# Fitting a minibinder to a phage connector protein

A phenylalanine sits on a helix near the beginning of our target, between a glycine and a loop tyrosine. Its ring is the landmark of the site we are considering on the phage gp6-like head-tail connector protein from Paenibacillaceae.

Target sequence: MAILTSNELIGFYAEFASWEPSRLGPVILRANVYVEGQVTVPDPVPLELKLAVAMVVKDMAQDRRLSSTKQGDYQETFSYVSNDPKVEGILNKYRKNRGQKLWMI

Starting binder: SHHVDMSRGAIRIYKKMWRERFEEMRELLKDDPKALKIVSEALKDVDSLKFDEKAEKIFLEIHSKMGQLVERLLEKIARENQ

Backbone model:
């Protein structure tokens, strides 16, 4: 289940209203997967998580490493990490295993 | 510059989505009187958004107010994380 839809993205950042669905869809998918992999998503989805995904979409749309892929190897996939402290601040509230230590390992 | 889809169907979807988002912003920023004023004004803009020649201008005004609220929310989150 996706955190953010394209209509919701456009509600935060109107610039995406002019994007073709075939161009926008893959970026939104990547941003949703990136965040979903790091957080436990409450039901209903909180506004701040939707905003975090939107900010990741905007960052991914501007990331030349993703847009200049030579052959789509593992290095490209591994290399995307949000460096925006505002995004990290939101994600930290919902991180998987929040508050847990590596007590088992 | 941006070209916004302003069809009658798109406008209906934007209005419903924005009403929900601005109400959520009102709750998240309830201790920020300036944000509450922006929410009230934004909801009035949403009610004025119709399928007519003014639609694109009003859309951009709503977007601007959403941007102001987003900035205030992000500043609040940053303070809470310190």
């Amino acid at each position: 289940m996706a955190i953010l839809t394209s209509n919701e993205l456009i509600g935060f950042y109107a610039e995406f209203a002019s994007w073709e669905p075939s161009r926008l869809g893959p970026v939104i998918l990547r941003a949703n997967v990136y965040v979903e992999g790091q957080v436990t998503v409450p039901d209903p989805v909180p506004l701040e998580l939707k905003l975090a995904v939107a900010m990741v979409v905007k960052d991914m749309a501007q990331d030349r490493r993703l847009s200049s892929t030579k052959q789509g190897d593992y290095q490209e996939t591994f290399s995307y990490v949000s460096n925006d402290p505002k995004v990290e601040g939101i994600l930290n509230k919902y991180r998987k295993n929040r508050g847990q230590k590596l007590w088992m390992i | 510059s941006h070209h916004v889809d302003m069809s009658r169907g798109a406008i209906r979807i934007y209005k419903k989505m924005w009403r929900e988002r601005f109400e959520e912003m009102r709750e998240l920023l309830k201790d920020d009187p300036k944000a509450l004023k922006i929410v009230s004004e934004a909801l009035k803009d949403v009610d004025s958004l119709k399928f007519d020649e003014k639609a694109e201008k009003i859309f951009l005004e709503i977007h601007s107010k959403m941007g102001q609220l987003v900035e205030r929310l992000l500043e609040k989150i940053a303070r809470e994380n310190q």

The binder has 82 residues and meets the target mainly through helices 1 and 3. All structures here, and all verdicts on binding, are computed rather than measured. Each step starts from the working design, which is replaced only when the prediction improves. Changes are always made in the binder.

## G67Q

Q: What happens when G67Q adds a side chain to helix 3?

A: We expect a stronger binder, and keep the change. Glycine has no consistent partner, whereas glutamine hydrogen-bonds to the backbone of target F12 and rests against target Y13. Those contacts may help, as may glutamine's greater preference for a helix.

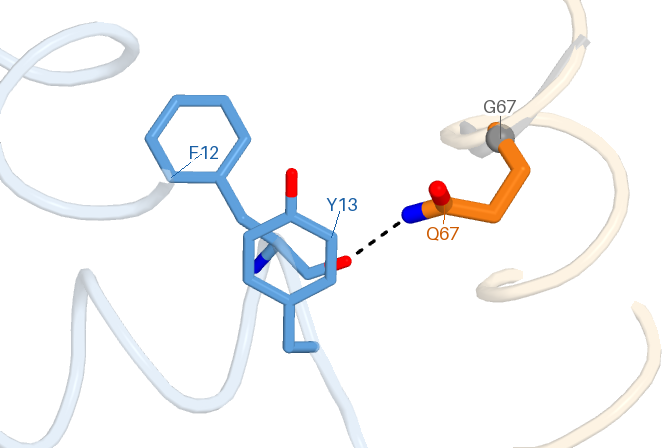
G67Q beside target F12 and Y13, with the old side chain gray, the new one orange and target residues blue. Throughout, dashed lines are the polar contacts of just the one model drawn; only those that persist from model to model count as bonds in the text.

## E80K

Q: What does reversing a charge on helix 3 with E80K do?

A: It is predicted to be very harmful. E80 forms a salt bridge with target K93, and with lysine there the binder cannot be placed reliably. An attraction has probably become a repulsion.

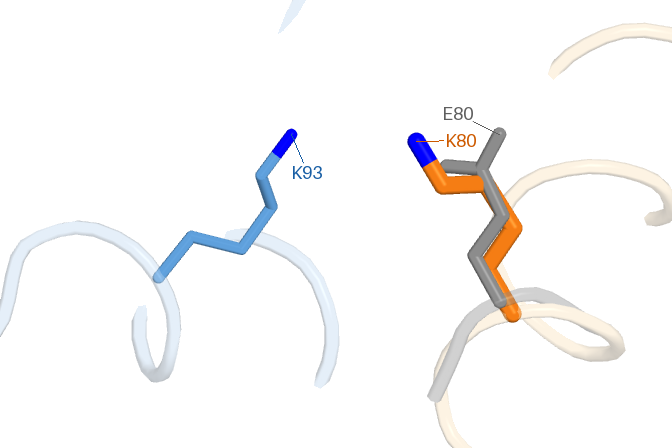
E80K beside target K93.

## F59I and E80T

Q: How about F59I and E80T, both on helix 3?

A: Expect a much weaker binder, with an uncertain position on the target. The pair removes the ring lying against target A14 and the charge paired with target K93. Losing the salt bridge would fit the previous step, but F59I may contribute.

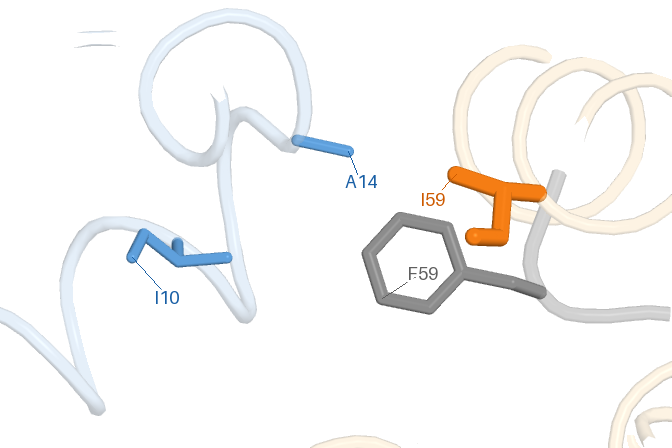
F59I beside target I10 and A14.

## L28A and H63N

Q: Suppose we combine L28A on helix 1 with H63N on helix 3?

A: The pair is predicted to be helpful, and both join the working design. A28 nearly lets go of target L47, which binder L73 now meets. N63 moves a backbone hydrogen bond from target F12 to A14 and leaves Y13. Elsewhere, binder I13, M17 and V70 lose touch with target N7, E8 and F12, respectively. The interface seems to resettle, and neither change can be credited alone.

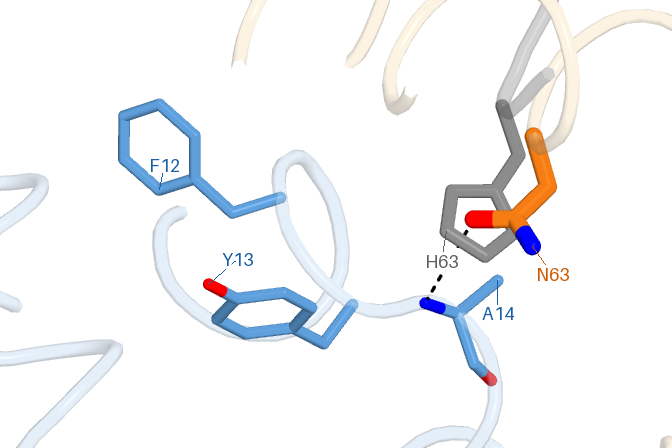
H63N beside target F12, Y13 and A14.

## V4I

Q: What does V4I do in the binder's opening loop?

A: It is predicted to be harmless, without benefit, so valine stays. Valine grazes target S18 and isoleucine grazes A17, while binder I13 replaces M17 against target N7. So light a contact probably gains little from another carbon.

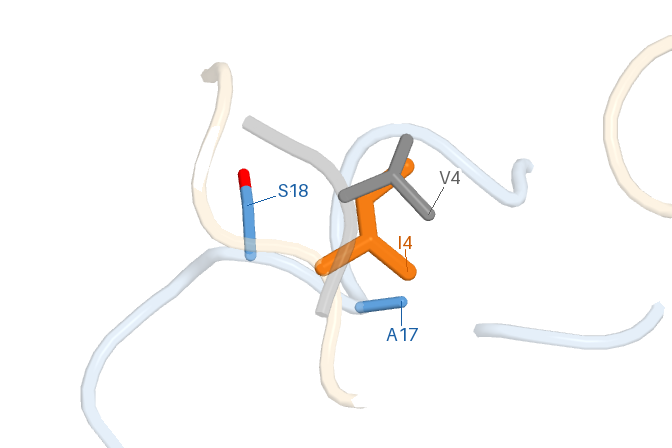
V4I beside target A17 and S18.

## D5L and M17Y

Q: What follows from D5L in that loop and M17Y on helix 1?

A: Predicted binding falls sharply. Position 5 has no lasting target contact either way. Methionine lies along target N7, I10 and G11, while tyrosine meets N7 and E8. A rigid ring may follow this surface less well than a flexible chain, though D5L could also matter.

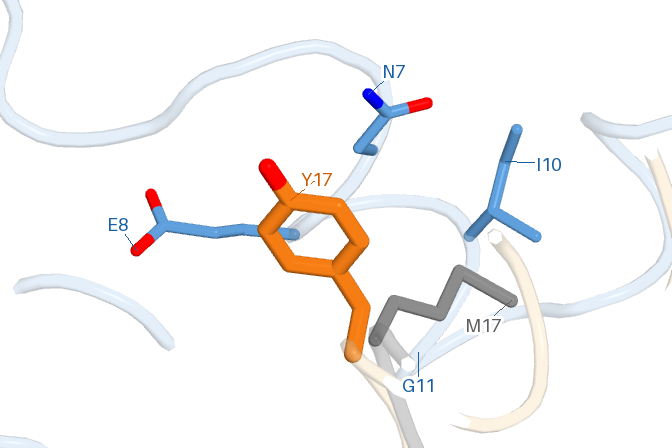
M17Y beside target N7, E8, I10 and G11.

## A28Y

Q: What if A28Y puts a ring farther along helix 1?

A: Expected binding is about the same, and alanine stays. Tyrosine leans on target L47 and hydrogen-bonds to its backbone, and binder L73 reaches target L51. The added contacts do not explain the unchanged result.

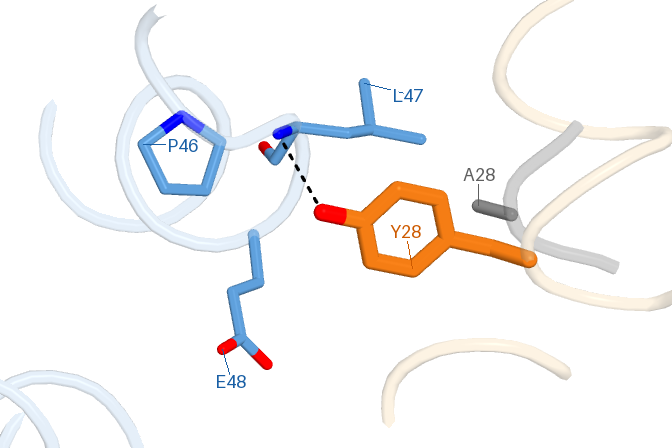
A28Y beside target P46, L47 and E48.

## L73K

Q: How does L73K on helix 3 fare?

A: This is expected to be a far weaker binder, and no dependable arrangement emerges. Leucine sits against target L47, one hydrocarbon against another. Lysine probably pays a price for bringing its charge out of water there.

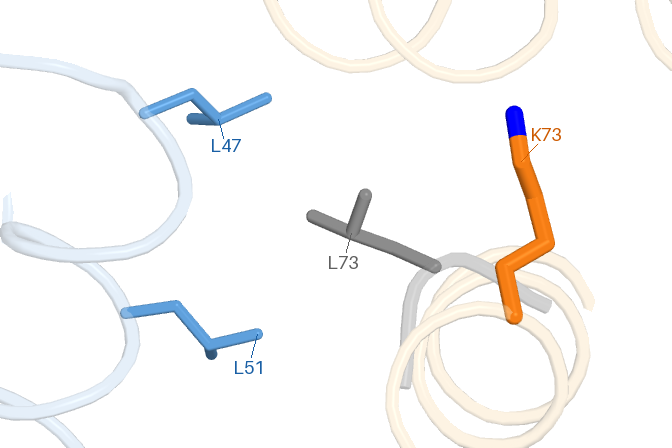
L73K laid onto the earlier design's pose, beside target L47 and L51.

## R21N and Q67D

Q: What about R21N on helix 1 with Q67D on helix 3?

A: Together they are predicted to be very harmful. Arginine, although near the positive target K50, forms a salt bridge with target E8 and touches F12. The shorter asparagine hardly reaches either. Aspartate at 67 loses the hydrogen bond to target F12 and only skims Y13. Loosening both helices around F12 may be the cause.

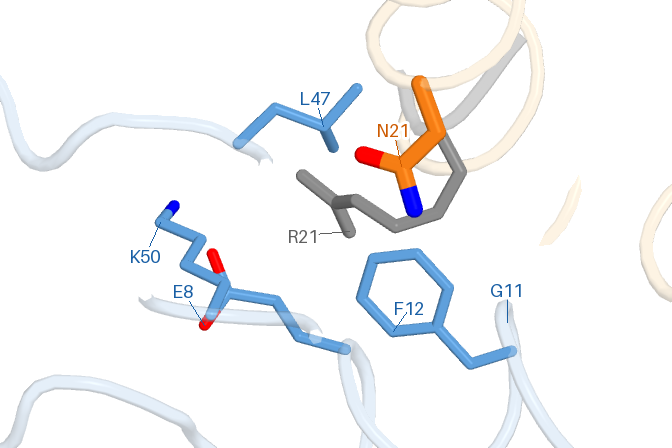
R21N beside target E8, G11, F12, L47 and K50.

## M66L and I77K

Q: Where do M66L and I77K, both on helix 3, take us?

A: To a much weaker predicted binder, with no trustworthy placement. M66 normally lies against target F12, and I77 against E48 and I90. Branching beside the ring or charge beside I90 could be responsible.

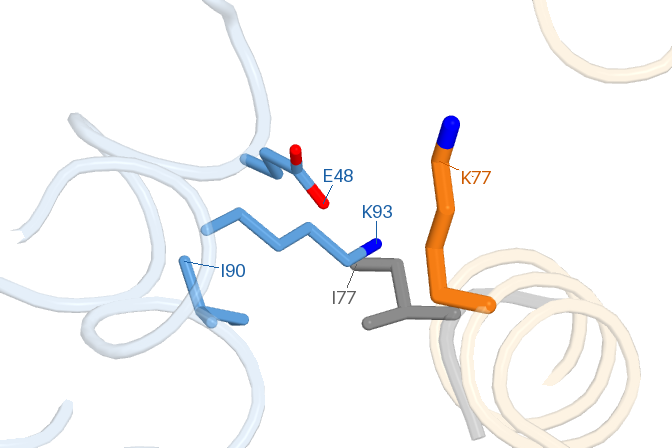
I77K beside target E48, I90 and K93.

## M17E and F59M

Q: What would you expect from M17E with F59M?

A: The pair is predicted to be harmless but no better, and is set aside. E17 leaves target I10 and G11, keeps N7 and approaches the like-charged E8. M59 loses steady contact with target A14. These apparent losses do not account for the outcome, which suggests some tolerance at both positions.

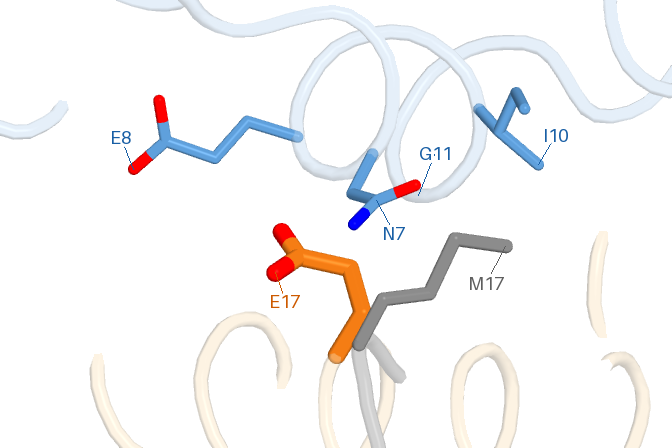
M17E beside target N7, E8, I10 and G11.

## M25I and Q67I

Q: What if M25I and Q67I put isoleucine on both contact helices?

A: Modelled binding holds level, so neither is kept. I25 only brushes target L47 and F12, and I67 gives up glutamine's contacts. Binder M66 gains target G11 and binder L73 gains L51, perhaps compensating. The hydrogen bond from 67 appears dispensable here.

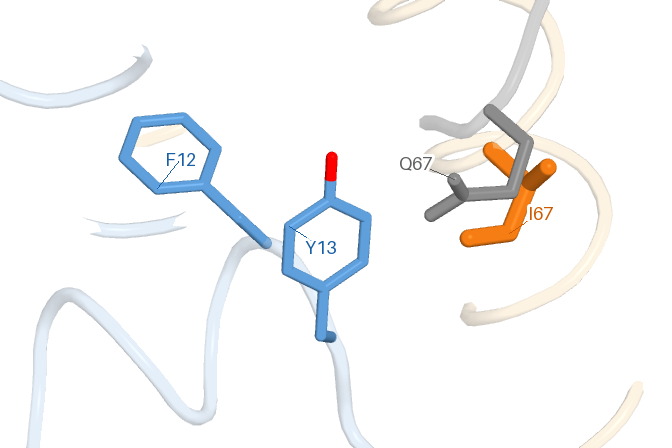
Q67I beside target F12 and Y13.

## Y14F and M17Y

Q: How do Y14F and M17Y behave together on helix 1?

A: We expect a far weaker binder. F14 settles more closely against target I10, but Y17 keeps only N7, losing I10 and G11. Tyrosine at 17 has now accompanied two large declines, making it the likely cause, though it is not tested alone.

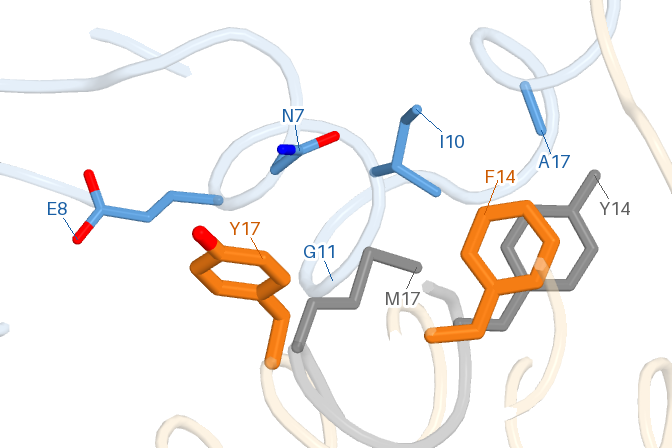
M17Y and Y14F beside target N7, E8, I10, G11 and A17.

## M25K and M66I

Q: What comes of pairing M25K with M66I?

A: A large loss is predicted, and the bound arrangement becomes unclear. The methionines cover target L47 and F12, respectively. Charge beside the leucine or a shorter, branched chain beside the ring could spoil this nonpolar fit.

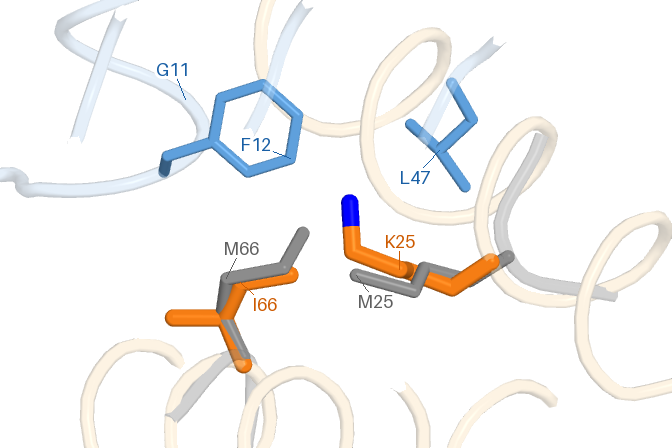
M66I and M25K laid onto the earlier design's pose, beside target G11, F12 and L47.

## E24R and L74F

Q: And E24R on helix 1 with L74F on helix 3?

A: This is predicted to be very harmful, leaving no reliable model of the complex. E24 touches target L47, while L74 nestles among target L51, M55 and K86. A ring might crowd that space, but the charge reversal could matter too.

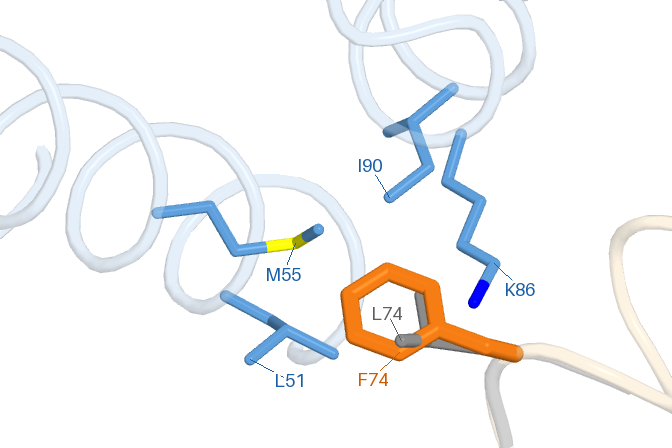
L74F laid onto the earlier design's pose, beside target L51, M55, K86 and I90.

## M66Q

Q: What does M66Q do by itself?

A: It is expected to give a much weaker binder, whose placement is in doubt. Glutamine has roughly methionine's reach but a polar tip. This isolated change suggests that target F12 prefers a nonpolar neighbor at 66.

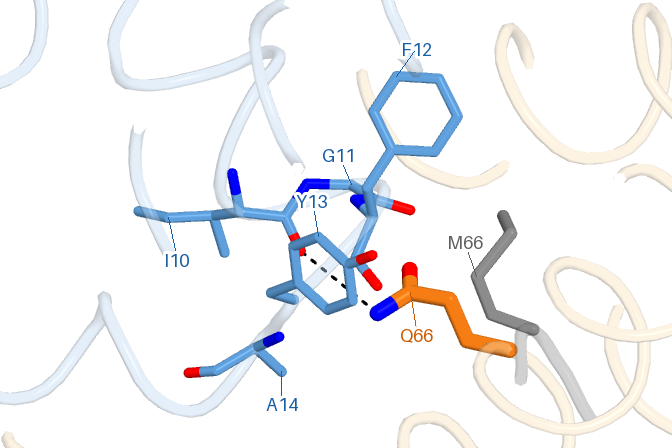
M66Q beside target I10, G11, F12, Y13 and A14.

## R21Q and M25F

Q: What happens with R21Q and M25F, a turn apart on helix 1?

A: The pair is predicted to be helpful, and both enter the working design. Q21 trades the salt bridge with target E8 for a hydrogen bond to its backbone, touches G11 instead of F12, and removes a positive charge near target K50. F25 keeps target L47 and adds F12, while binder M66 gains G11. Aromatic packing and reduced repulsion are both plausible contributors.

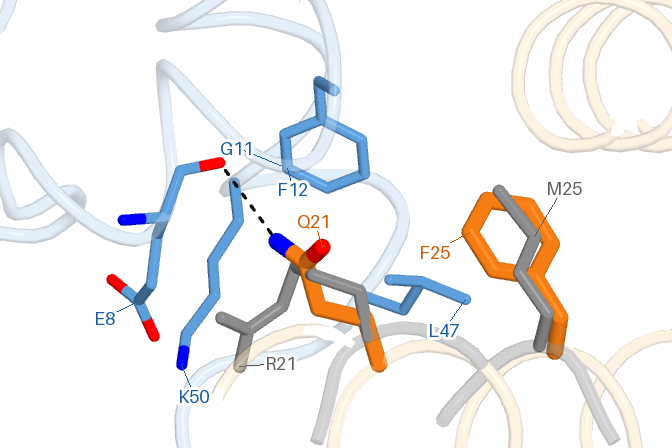
R21Q and M25F beside target E8, G11, F12, L47 and K50.

## Q21L and Q67N

Q: How does Q21L with Q67N compare?

A: Predicted binding barely moves, so both glutamines stay. L21 loses the hydrogen bond but lies against target G11 and F12, and the shorter N67 scarcely reaches F12 or Y13. Binder E24 gains a salt bridge with target K50 while nearing the negative E8. Gains and losses may cancel.

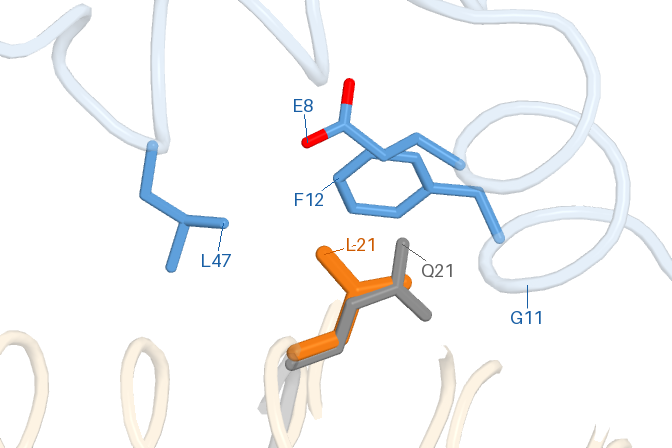
Q21L beside target E8, G11, F12 and L47.

## What this target wants

The best design carries R21Q, M25F, L28A, H63N and G67Q, and is expected to be a far stronger binder than the start.

Final sequence: SHHVDMSRGAIRIYKKMWREQFEEFREALKDDPKALKIVSEALKDVDSLKFDEKAEKIFLEINSKMQQLVERLLEKIARENQ

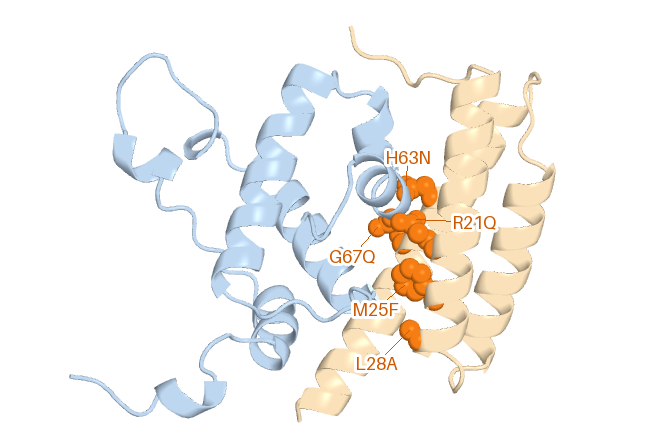
The final complex, with the target pale blue, the binder pale orange and side chains that differ from the start as orange spheres.

The predictions favor nonpolar cover over target F12, L47 and the nearby hydrophobic surface. The clearest cases are methionine at binder position 66 and leucine at 73. Phenylalanine at 25, leucine at 74 and isoleucine at 77 extend that cover, although their evidence comes from paired changes.

Around this core, they favor glutamate at 80, facing target K93. Amides at 21, 63 and 67 reach the backbone of target E8, A14 and F12, though 21 and 67 accept some alternatives in combination. Positions 4 and 28 appear forgiving.

The predictions argue against lysine at 73 or 80, glutamine at 66 and, less directly, tyrosine at 17. Branched replacements at 66, lysine at 25 or 77, and the pairs R21N with Q67D, F59I with E80T and E24R with L74F are also disfavored, with individual blame unresolved.